# Substitutions in a minibinder against a Paenibacillaceae dehydrogenase

The target is a dehydrogenase from Paenibacillaceae.

Target sequence: MKHQAKNQQPELPKARNIRRTCQSELYRAIKRMKVWIPEDKVKAAEKLYFQKVAANLVWIHENRSNRQKQLEWWEAHVCDELVAILEVDRQRFADAFKDAYGG

Starting binder: SEAERLKRIIKKIIRAVKRYLNGSGSIDDIIERAKEAIEEIEKLEDSETARIVKRFAKRMYKKLKKNRNISKSTIRRYLYVLKVLLALVEFDQE

Predicted starting complex, target first:
Amino acid sequence: MKHQAKNQQPELPKARNIRRTCQSELYRAIKRMKVWIPEDKVKAAEKLYFQKVAANLVWIHENRSNRQKQLEWWEAHVCDELVAILEVDRQRFADAFKDAYGG
Amino acid sequence: SEAERLKRIIKKIIRAVKRYLNGSGSIDDIIERAKEAIEEIEKLEDSETARIVKRFAKRMYKKLKKNRNISKSTIRRYLYVLKVLLALVEFDQE
């Protein structure tokens, strides 16, 4: 069951690991874009993303089994602010993030 | 500093939640710590992290005041959020 169909939903990471998970999701998206981004911008984006996740944890927990709904939330409420900090192409970033998040 | 004050505020709530879950505390203790948190945070500089912590303290306060028979699974969810908020405040210090 744990290695089952794509419909099996991952549990939320442990509280101590939420920051690391946000960092990993962001770094995988950046890596897929194959662009260089200054470290201070990456750090600022990490902080913003962690703030957004922390502020919305109850909703994220309630929707933890619905990946599409979580990505729609992310694109609607998080994506543009990350793009502004990272100074990257919005469409490339959004596509890269969704691909990394789905994987 | 503001970060140190926020950490103390969050830790007081966490301790109250853990006492309740361990059987040595009460819902009223959690309610009181949440009320104190809201009041203390209102005295701090306005920051996004402080606003996030205050909003959650308010949500918890209102929910517990409305229903003192709330499930322990919901209280464990609150503990999870509080731990993440503590980590957020710690990140702000870096």
């Amino acid at each position: 069951m744990k290695h089952q169909a794509k419909n099996q939903q991952p549990e939320l990471p442990k509280a101590r690991n939420i920051r690391r998970t946000c960092q990993s999701e962001l770094y995988r998206a950046i890596k897929r874009m194959k662009v260089w981004i200054p470290e201070d911008k990456v750090k600022a984006a990490e902080k913003l993303y962690f703030q957004k996740v922390a502020a919305n944890l109850v909703w994220i927990h309630e929707n933890r089994s619905n990946r599409q709904k979580q990505l729609e939330w992310w694109e609607a409420h998080v994506c543009d602010e990350l793009v502004a900090i990272l100074e990257v192409d919005r469409q490339r970033f959004a596509d890269a993030f969704k691909d990394a998040y789905g994987g | 500093s503001e970060a140190e004050r926020l950490k103390r505020i969050i830790k007081k709530i966490i301790r109250a939640v853990k006492r309740y879950l361990n059987g040595s505390g009460s819902i009223d203790d959690i309610i009181e710590r949440a009320k104190e948190a809201i009041e203390e945070i209102e005295k701090l500089e306005d920051s996004e992290t402080a606003r996030i912590v205050k909003r959650f303290a308010k949500r918890m306060y209102k929910k517990l005041k409305k229903n003192r028979n709330i499930s322990k699974s919901t209280i464990r969810r609150y503990l999870y959020v509080l731990k993440v908020l503590l980590a957020l405040v710690e990140f702000d210090q870096e």

All structures and binding outcomes described here are computed predictions, not laboratory measurements.

## E48I+A87F+F91W

Q: What does E48I in the binder's helix 3 do alongside A87F and F91W in helix 4?

A: The mutant ranks better and becomes the working design. Where A87 touches only target F50, F87 also reaches target A15, R16 and R19, plausibly burying more surface. W91 retains target R19, K47 and F50, and I48 still meets target Q51. Some other contacts are lost, and no single substitution can take the credit.

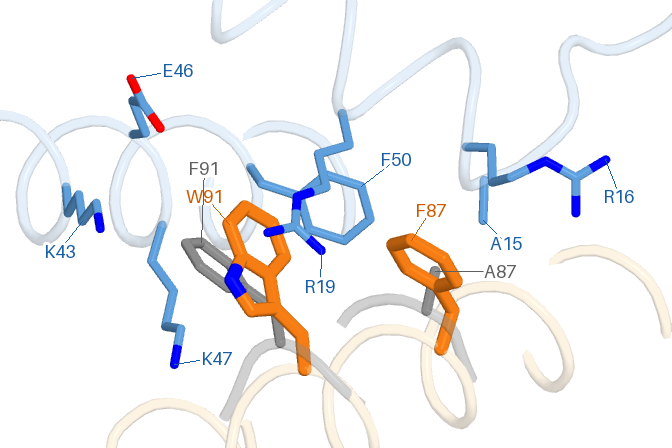
F91W and A87F, with old side chains in gray, new ones in orange and target residues, including R19, K47 and F50, in blue. Only one of the repeated predictions is pictured each time, with dashes for its possible hydrogen bonds; a bond that most other predictions lack is treated as absent in the text.

## R59F

Q: How does R59F in helix 3 fare?

A: Predicted affinity holds steady, so R59 stays. The arginine only grazes target A55, while the ring rests on target V58. Binder R77 loses its own contact with that valine, perhaps offsetting the gain.

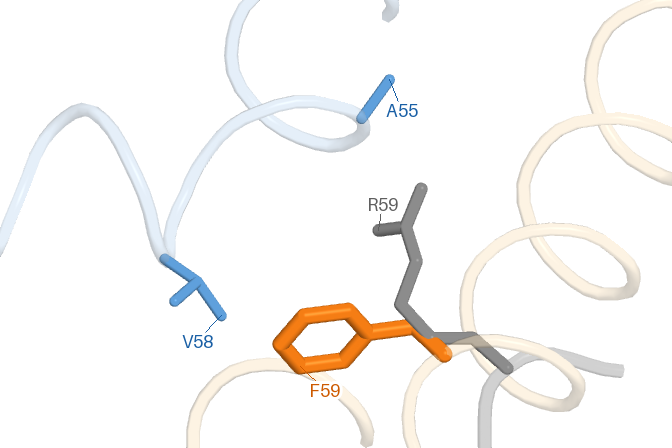
R59F beside target A55 and V58.

## R77L

Q: What follows from R77L in helix 4?

A: Predicted affinity rises, and L77 joins the working design. The arginine touches target V58, whereas leucine lies against both V58 and H61. A compact, uncharged side chain probably suits this partly nonpolar patch.

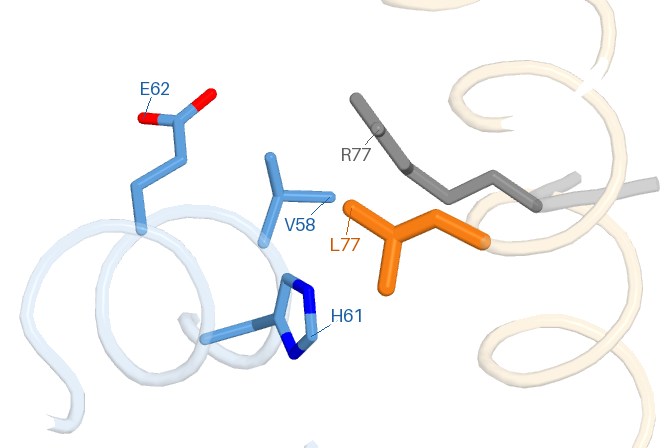
R77L with target V58, H61 and E62.

## I48M+I52K+E94K

Q: What happens with I48M and I52K in helix 3, plus E94K at the binder's tail?

A: The modelled interface deteriorates sharply, and the mutant is dropped. M48 adds contact with target L48, but the lysine replacing I52 sits near the target's own K52, and E94K removes a salt bridge to target R19. Both lysines may be electrostatic mismatches.

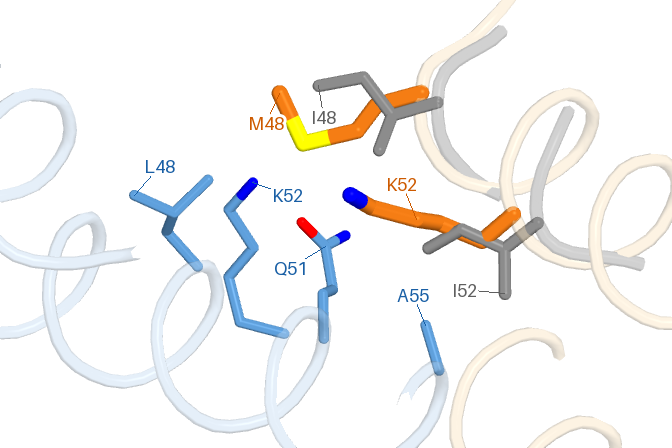
I52K and I48M near target L48, Q51, K52 and A55.

## F87Y

Q: Does F87Y, which adds a hydroxyl in helix 4, matter?

A: It is predicted to be tolerated, without gain, so F87 remains. Both rings cover target A15, R16, R19 and F50. Tyrosine's extra hydrogen bond to R19 may merely replace one with water.

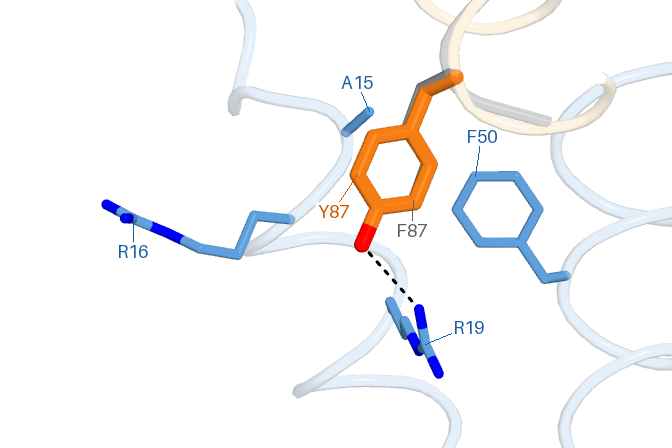
F87Y against target A15, R16, R19 and F50.

## Y80E

Q: How does Y80E in helix 4 compare with the working design?

A: It ranks about the same and is not adopted. Tyrosine touches target L12, P13 and L57 and hydrogen-bonds to the P13 backbone. Glutamate keeps only L12, suggesting that the ring's other contacts are dispensable.

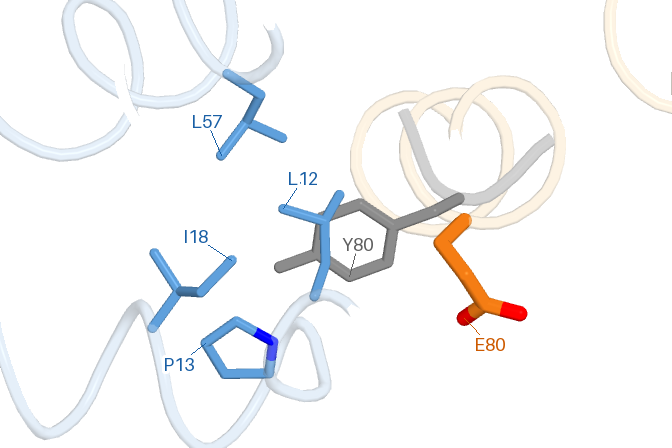
Y80E with target L12, P13, I18 and L57.

## W91E

Q: What is the effect of W91E in helix 4?

A: Predicted affinity falls, so W91 stays. Packing against target R19, E46, K47 and F50 gives way to a salt bridge with R19, while binder E94 loses its own bridge to that arginine. The mutant apparently gives up a broad surface just to swap charge partners.

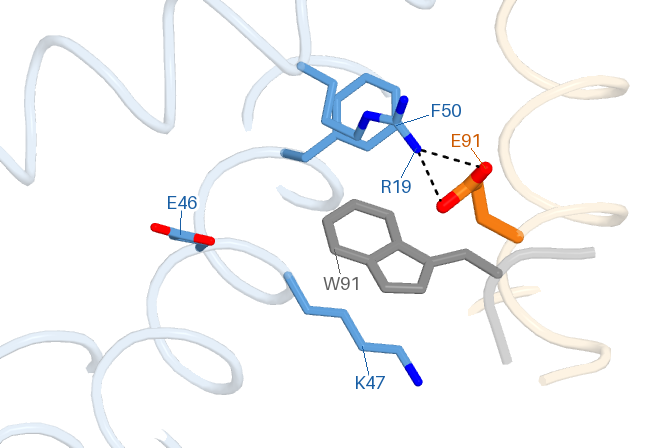
W91E among target R19, E46, K47 and F50.

## Y80V+W91D+E94Q

Q: Where do Y80V and W91D in helix 4, with E94Q in the tail, leave the binder?

A: It is expected to be a much weaker binder and is set aside. V80 and Q94 have no lasting hold on the target, and D91 pairs with target R19 but lacks tryptophan's wider contacts. The single substitutions at 80 and 91 make the missing tryptophan a likelier cause than the missing tyrosine.

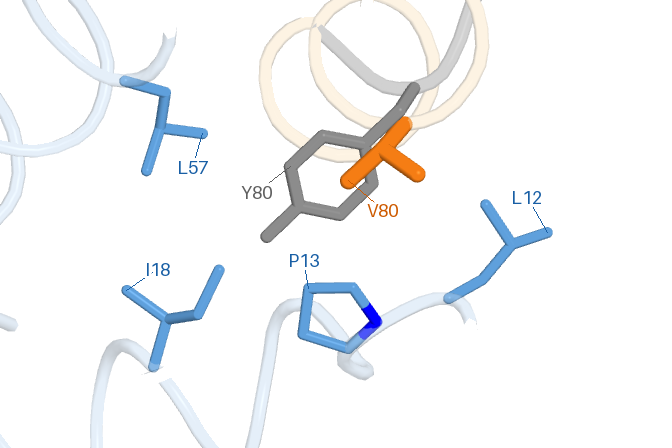
Y80V with target L12, P13, I18 and L57.

## I52V+L88Q+D92A

Q: What comes of I52V in helix 3 with L88Q and D92A in helix 4?

A: The mutant ranks far worse and is discarded. V52 loses target Q51, Q88 hydrogen-bonds to that glutamine where leucine packs against it, and A92 gives up the salt bridge to target K47. Any of these could contribute, as could a polar amide beside target F50.

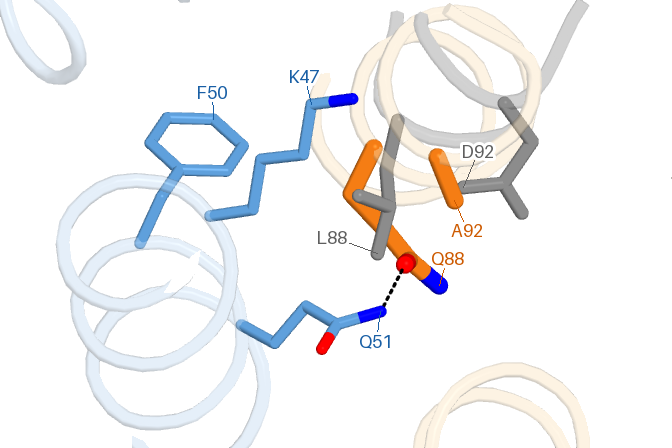
L88Q and D92A near target K47, F50 and Q51.

## F56I+Y80F+V84L

Q: How do F56I in helix 3 and Y80F and V84L in helix 4 fare together?

A: The set is predicted to be damaging and is not kept. Binder position 56 stays marginal. F80 touches more of the target but loses the hydrogen bond to target P13, and L84 loses target L57. Leucine may fit less neatly than valine, though its effect is not isolated.

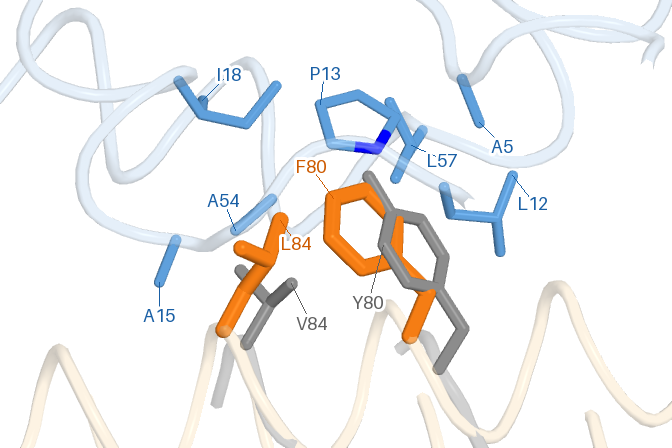
Y80F and V84L with target residues including P13, A15, I18 and L57.

## V81W+F87D+E94D

Q: What about V81W and F87D in helix 4, with E94D in the tail?

A: Predicted affinity falls steeply, and the working design stands. W81 adds target V58 and H61, but D87 abandons target A15 and F50. It forms a salt bridge with target R19, which the shortened D94 no longer holds. Losing the ring's nonpolar cover is one plausible cost.

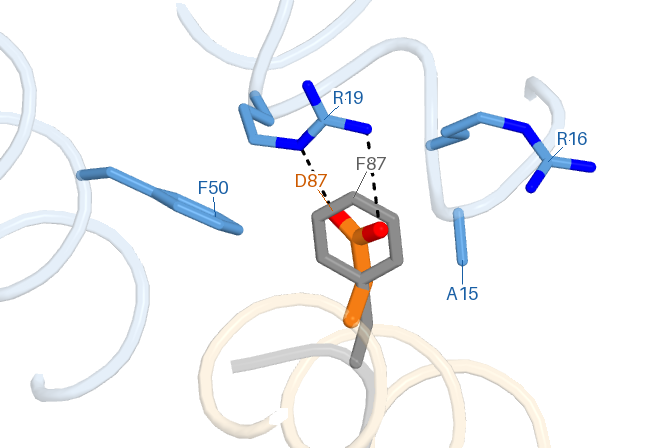
F87D beside target A15, R16, R19 and F50.

## I52K+W91E+D92W

Q: How does the binder respond to I52K in helix 3 plus W91E and D92W in helix 4?

A: It ranks far worse and is dropped. The binder cannot be placed reliably on the target, so its new contacts are unknown. The replaced residues supply packing on target A55 and F50 and the salt bridge to target K47.

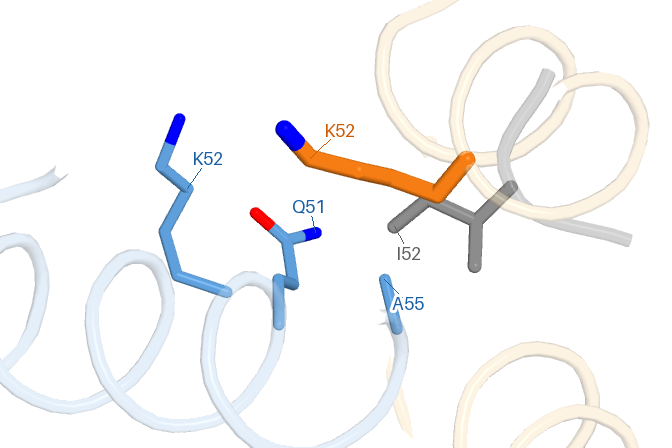
I52K with target Q51, K52 and A55.

## R59E+V84L+F87I

Q: What results from R59E in helix 3 with V84L and F87I in helix 4?

A: The modelled interface deteriorates, so none is retained. E59 loses the contact with target V58 that R59 makes in the working design, and I87 loses target R16. L84 keeps valine's partners. Reduced coverage or leucine's extra bulk could be responsible.

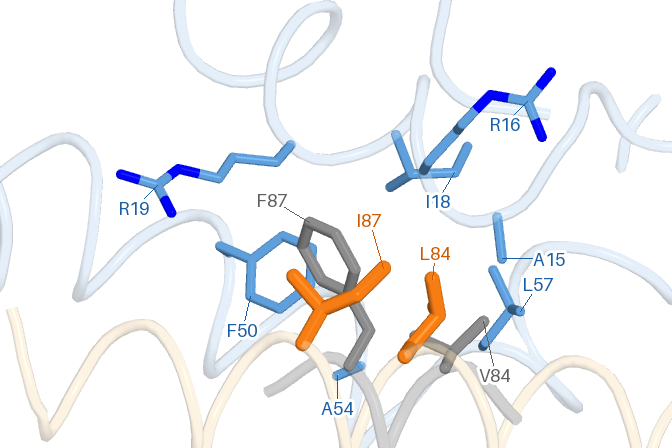
V84L and F87I with target residues including R16, I18, F50 and A54.

## Y78M

Q: Does Y78M in helix 4 alter the prediction?

A: The ranking hardly moves, and Y78 stays. Neither side chain makes lasting contact with the target, which probably explains why.

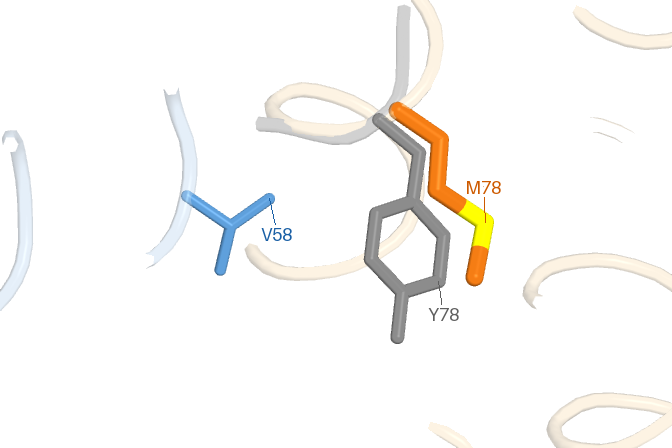
Y78M shown with target V58.

## V84L+F87Y+W91D

Q: What do V84L, F87Y and W91D do together along helix 4?

A: They are predicted to be severely damaging and are discarded. No dependable bound arrangement emerges, so new contacts cannot explain the result. Since F87Y alone is tolerated, suspicion falls on the other two substitutions.

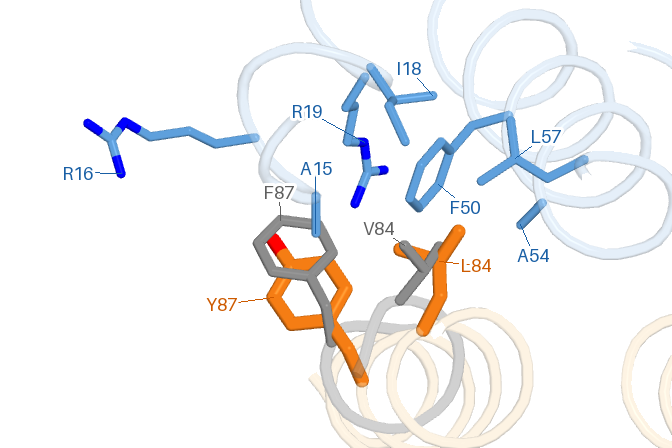
V84L and F87Y with target residues including A15, I18, R19 and F50.

## I48S+L88Y+W91Q

Q: How does I48S in helix 3 combine with L88Y and W91Q in helix 4?

A: A far weaker binder is expected, and the working design is unchanged. S48 and Y88 hydrogen-bond to target Q51, and Q91 to target R19. These bonds apparently cannot make up for losing tryptophan's packing and binder E94's salt bridge.

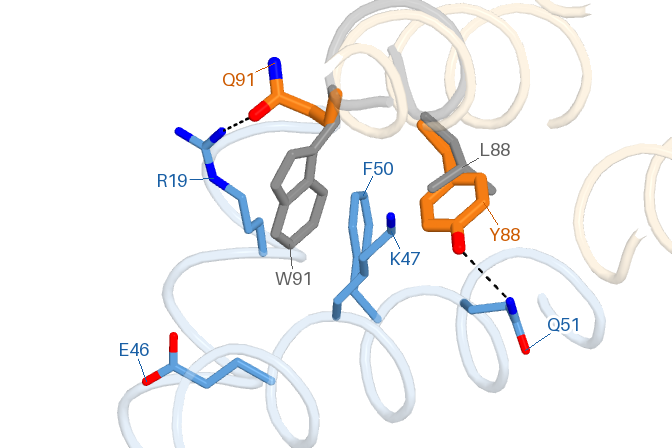
L88Y and W91Q near target R19, E46, K47, F50 and Q51.

## L85F

Q: What does L85F in helix 4 change?

A: Predicted affinity stays level, so L85 remains. Leucine only brushes target A54, whereas the ring settles against it. Binder V84 loses target I18, possibly cancelling any benefit.

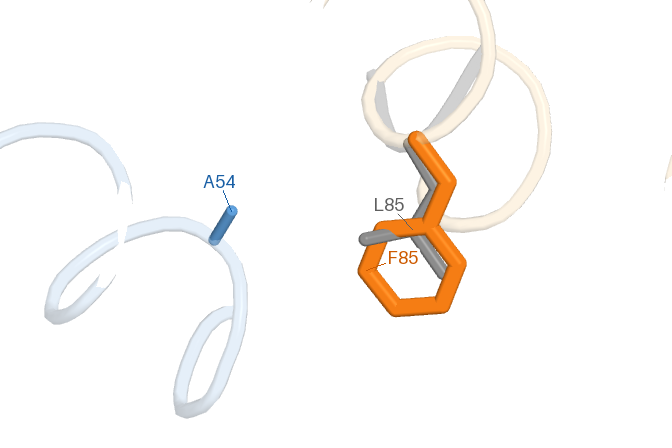
L85F beside target A54.

## I52F

Q: Where does I52F in helix 3 rank?

A: It ranks far worse, and I52 is retained. Both side chains touch target Q51 and A55, although binder V84 loses target A15. These contacts hardly explain so large an effect. The bulkier ring may disturb how the binder sits.

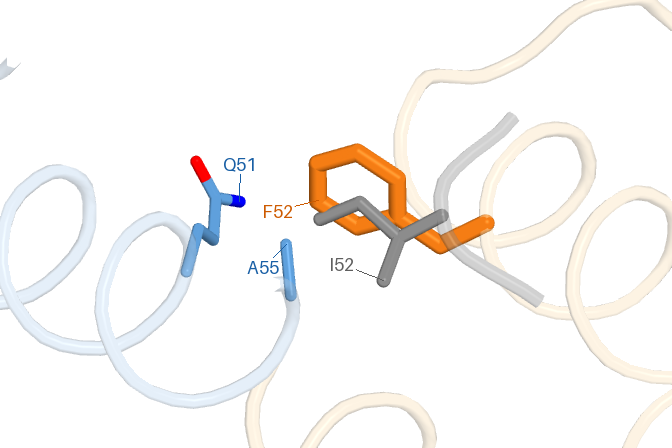
I52F against target Q51 and A55.

## L88M

Q: What is the outcome of L88M in helix 4?

A: It is predicted to be tolerated but offers no advantage, so L88 stays. Methionine keeps leucine's contacts with target F50 and Q51, consistent with their similar size and nonpolar character.

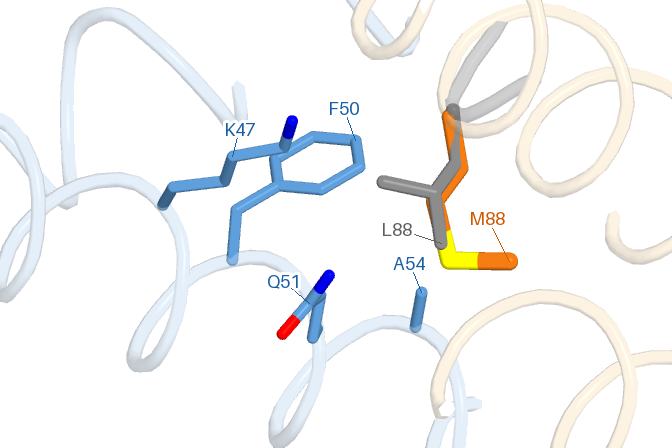
L88M among target K47, F50, Q51 and A54.

## E48I+R77L+A87F+F91W and what the target wants

The best design carries these four substitutions and ranks far better than the start, with a confidently predicted interface.

Final binder: SEAERLKRIIKKIIRAVKRYLNGSGSIDDIIERAKEAIEEIEKLEDSITARIVKRFAKRMYKKLKKNRNISKSTIRLYLYVLKVLLFLVEWDQE

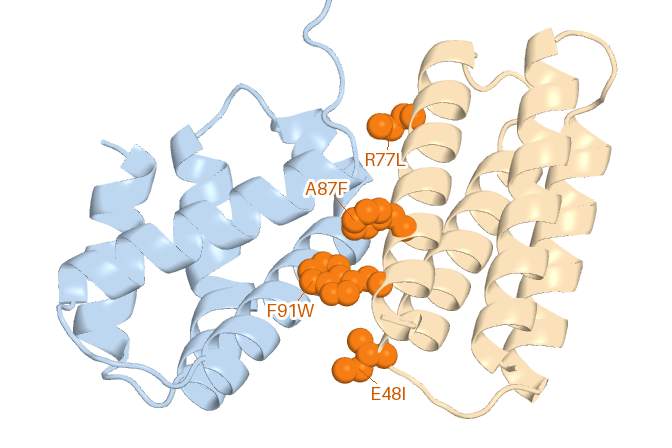
The final complex, with the target in pale blue, the binder in pale orange and side chains that differ from the start as orange spheres.

The predictions favor a nonpolar face on binder helix 4, with V84, F87, L88 and W91 gathered around target F50. Position 91 prefers tryptophan to glutamate, 87 accepts phenylalanine or tyrosine, and 88 accepts leucine or methionine. Further along, V81 meets target L57, and leucine is favored over arginine at 77, against target V58 and H61. In helix 3, position 52 prefers isoleucine to phenylalanine beside target Q51 and A55. Binder positions 59, 78, 80 and 85 each tolerate the one substitution tried alone.

Less certainly, because the evidence comes from combined substitutions, the predictions favor keeping valine at 84 and the salt bridges from binder D92 and E94 to target K47 and R19. They argue against lysine at binder position 52, aspartate at 87, and trading broad packing near target F50 for individual polar bonds.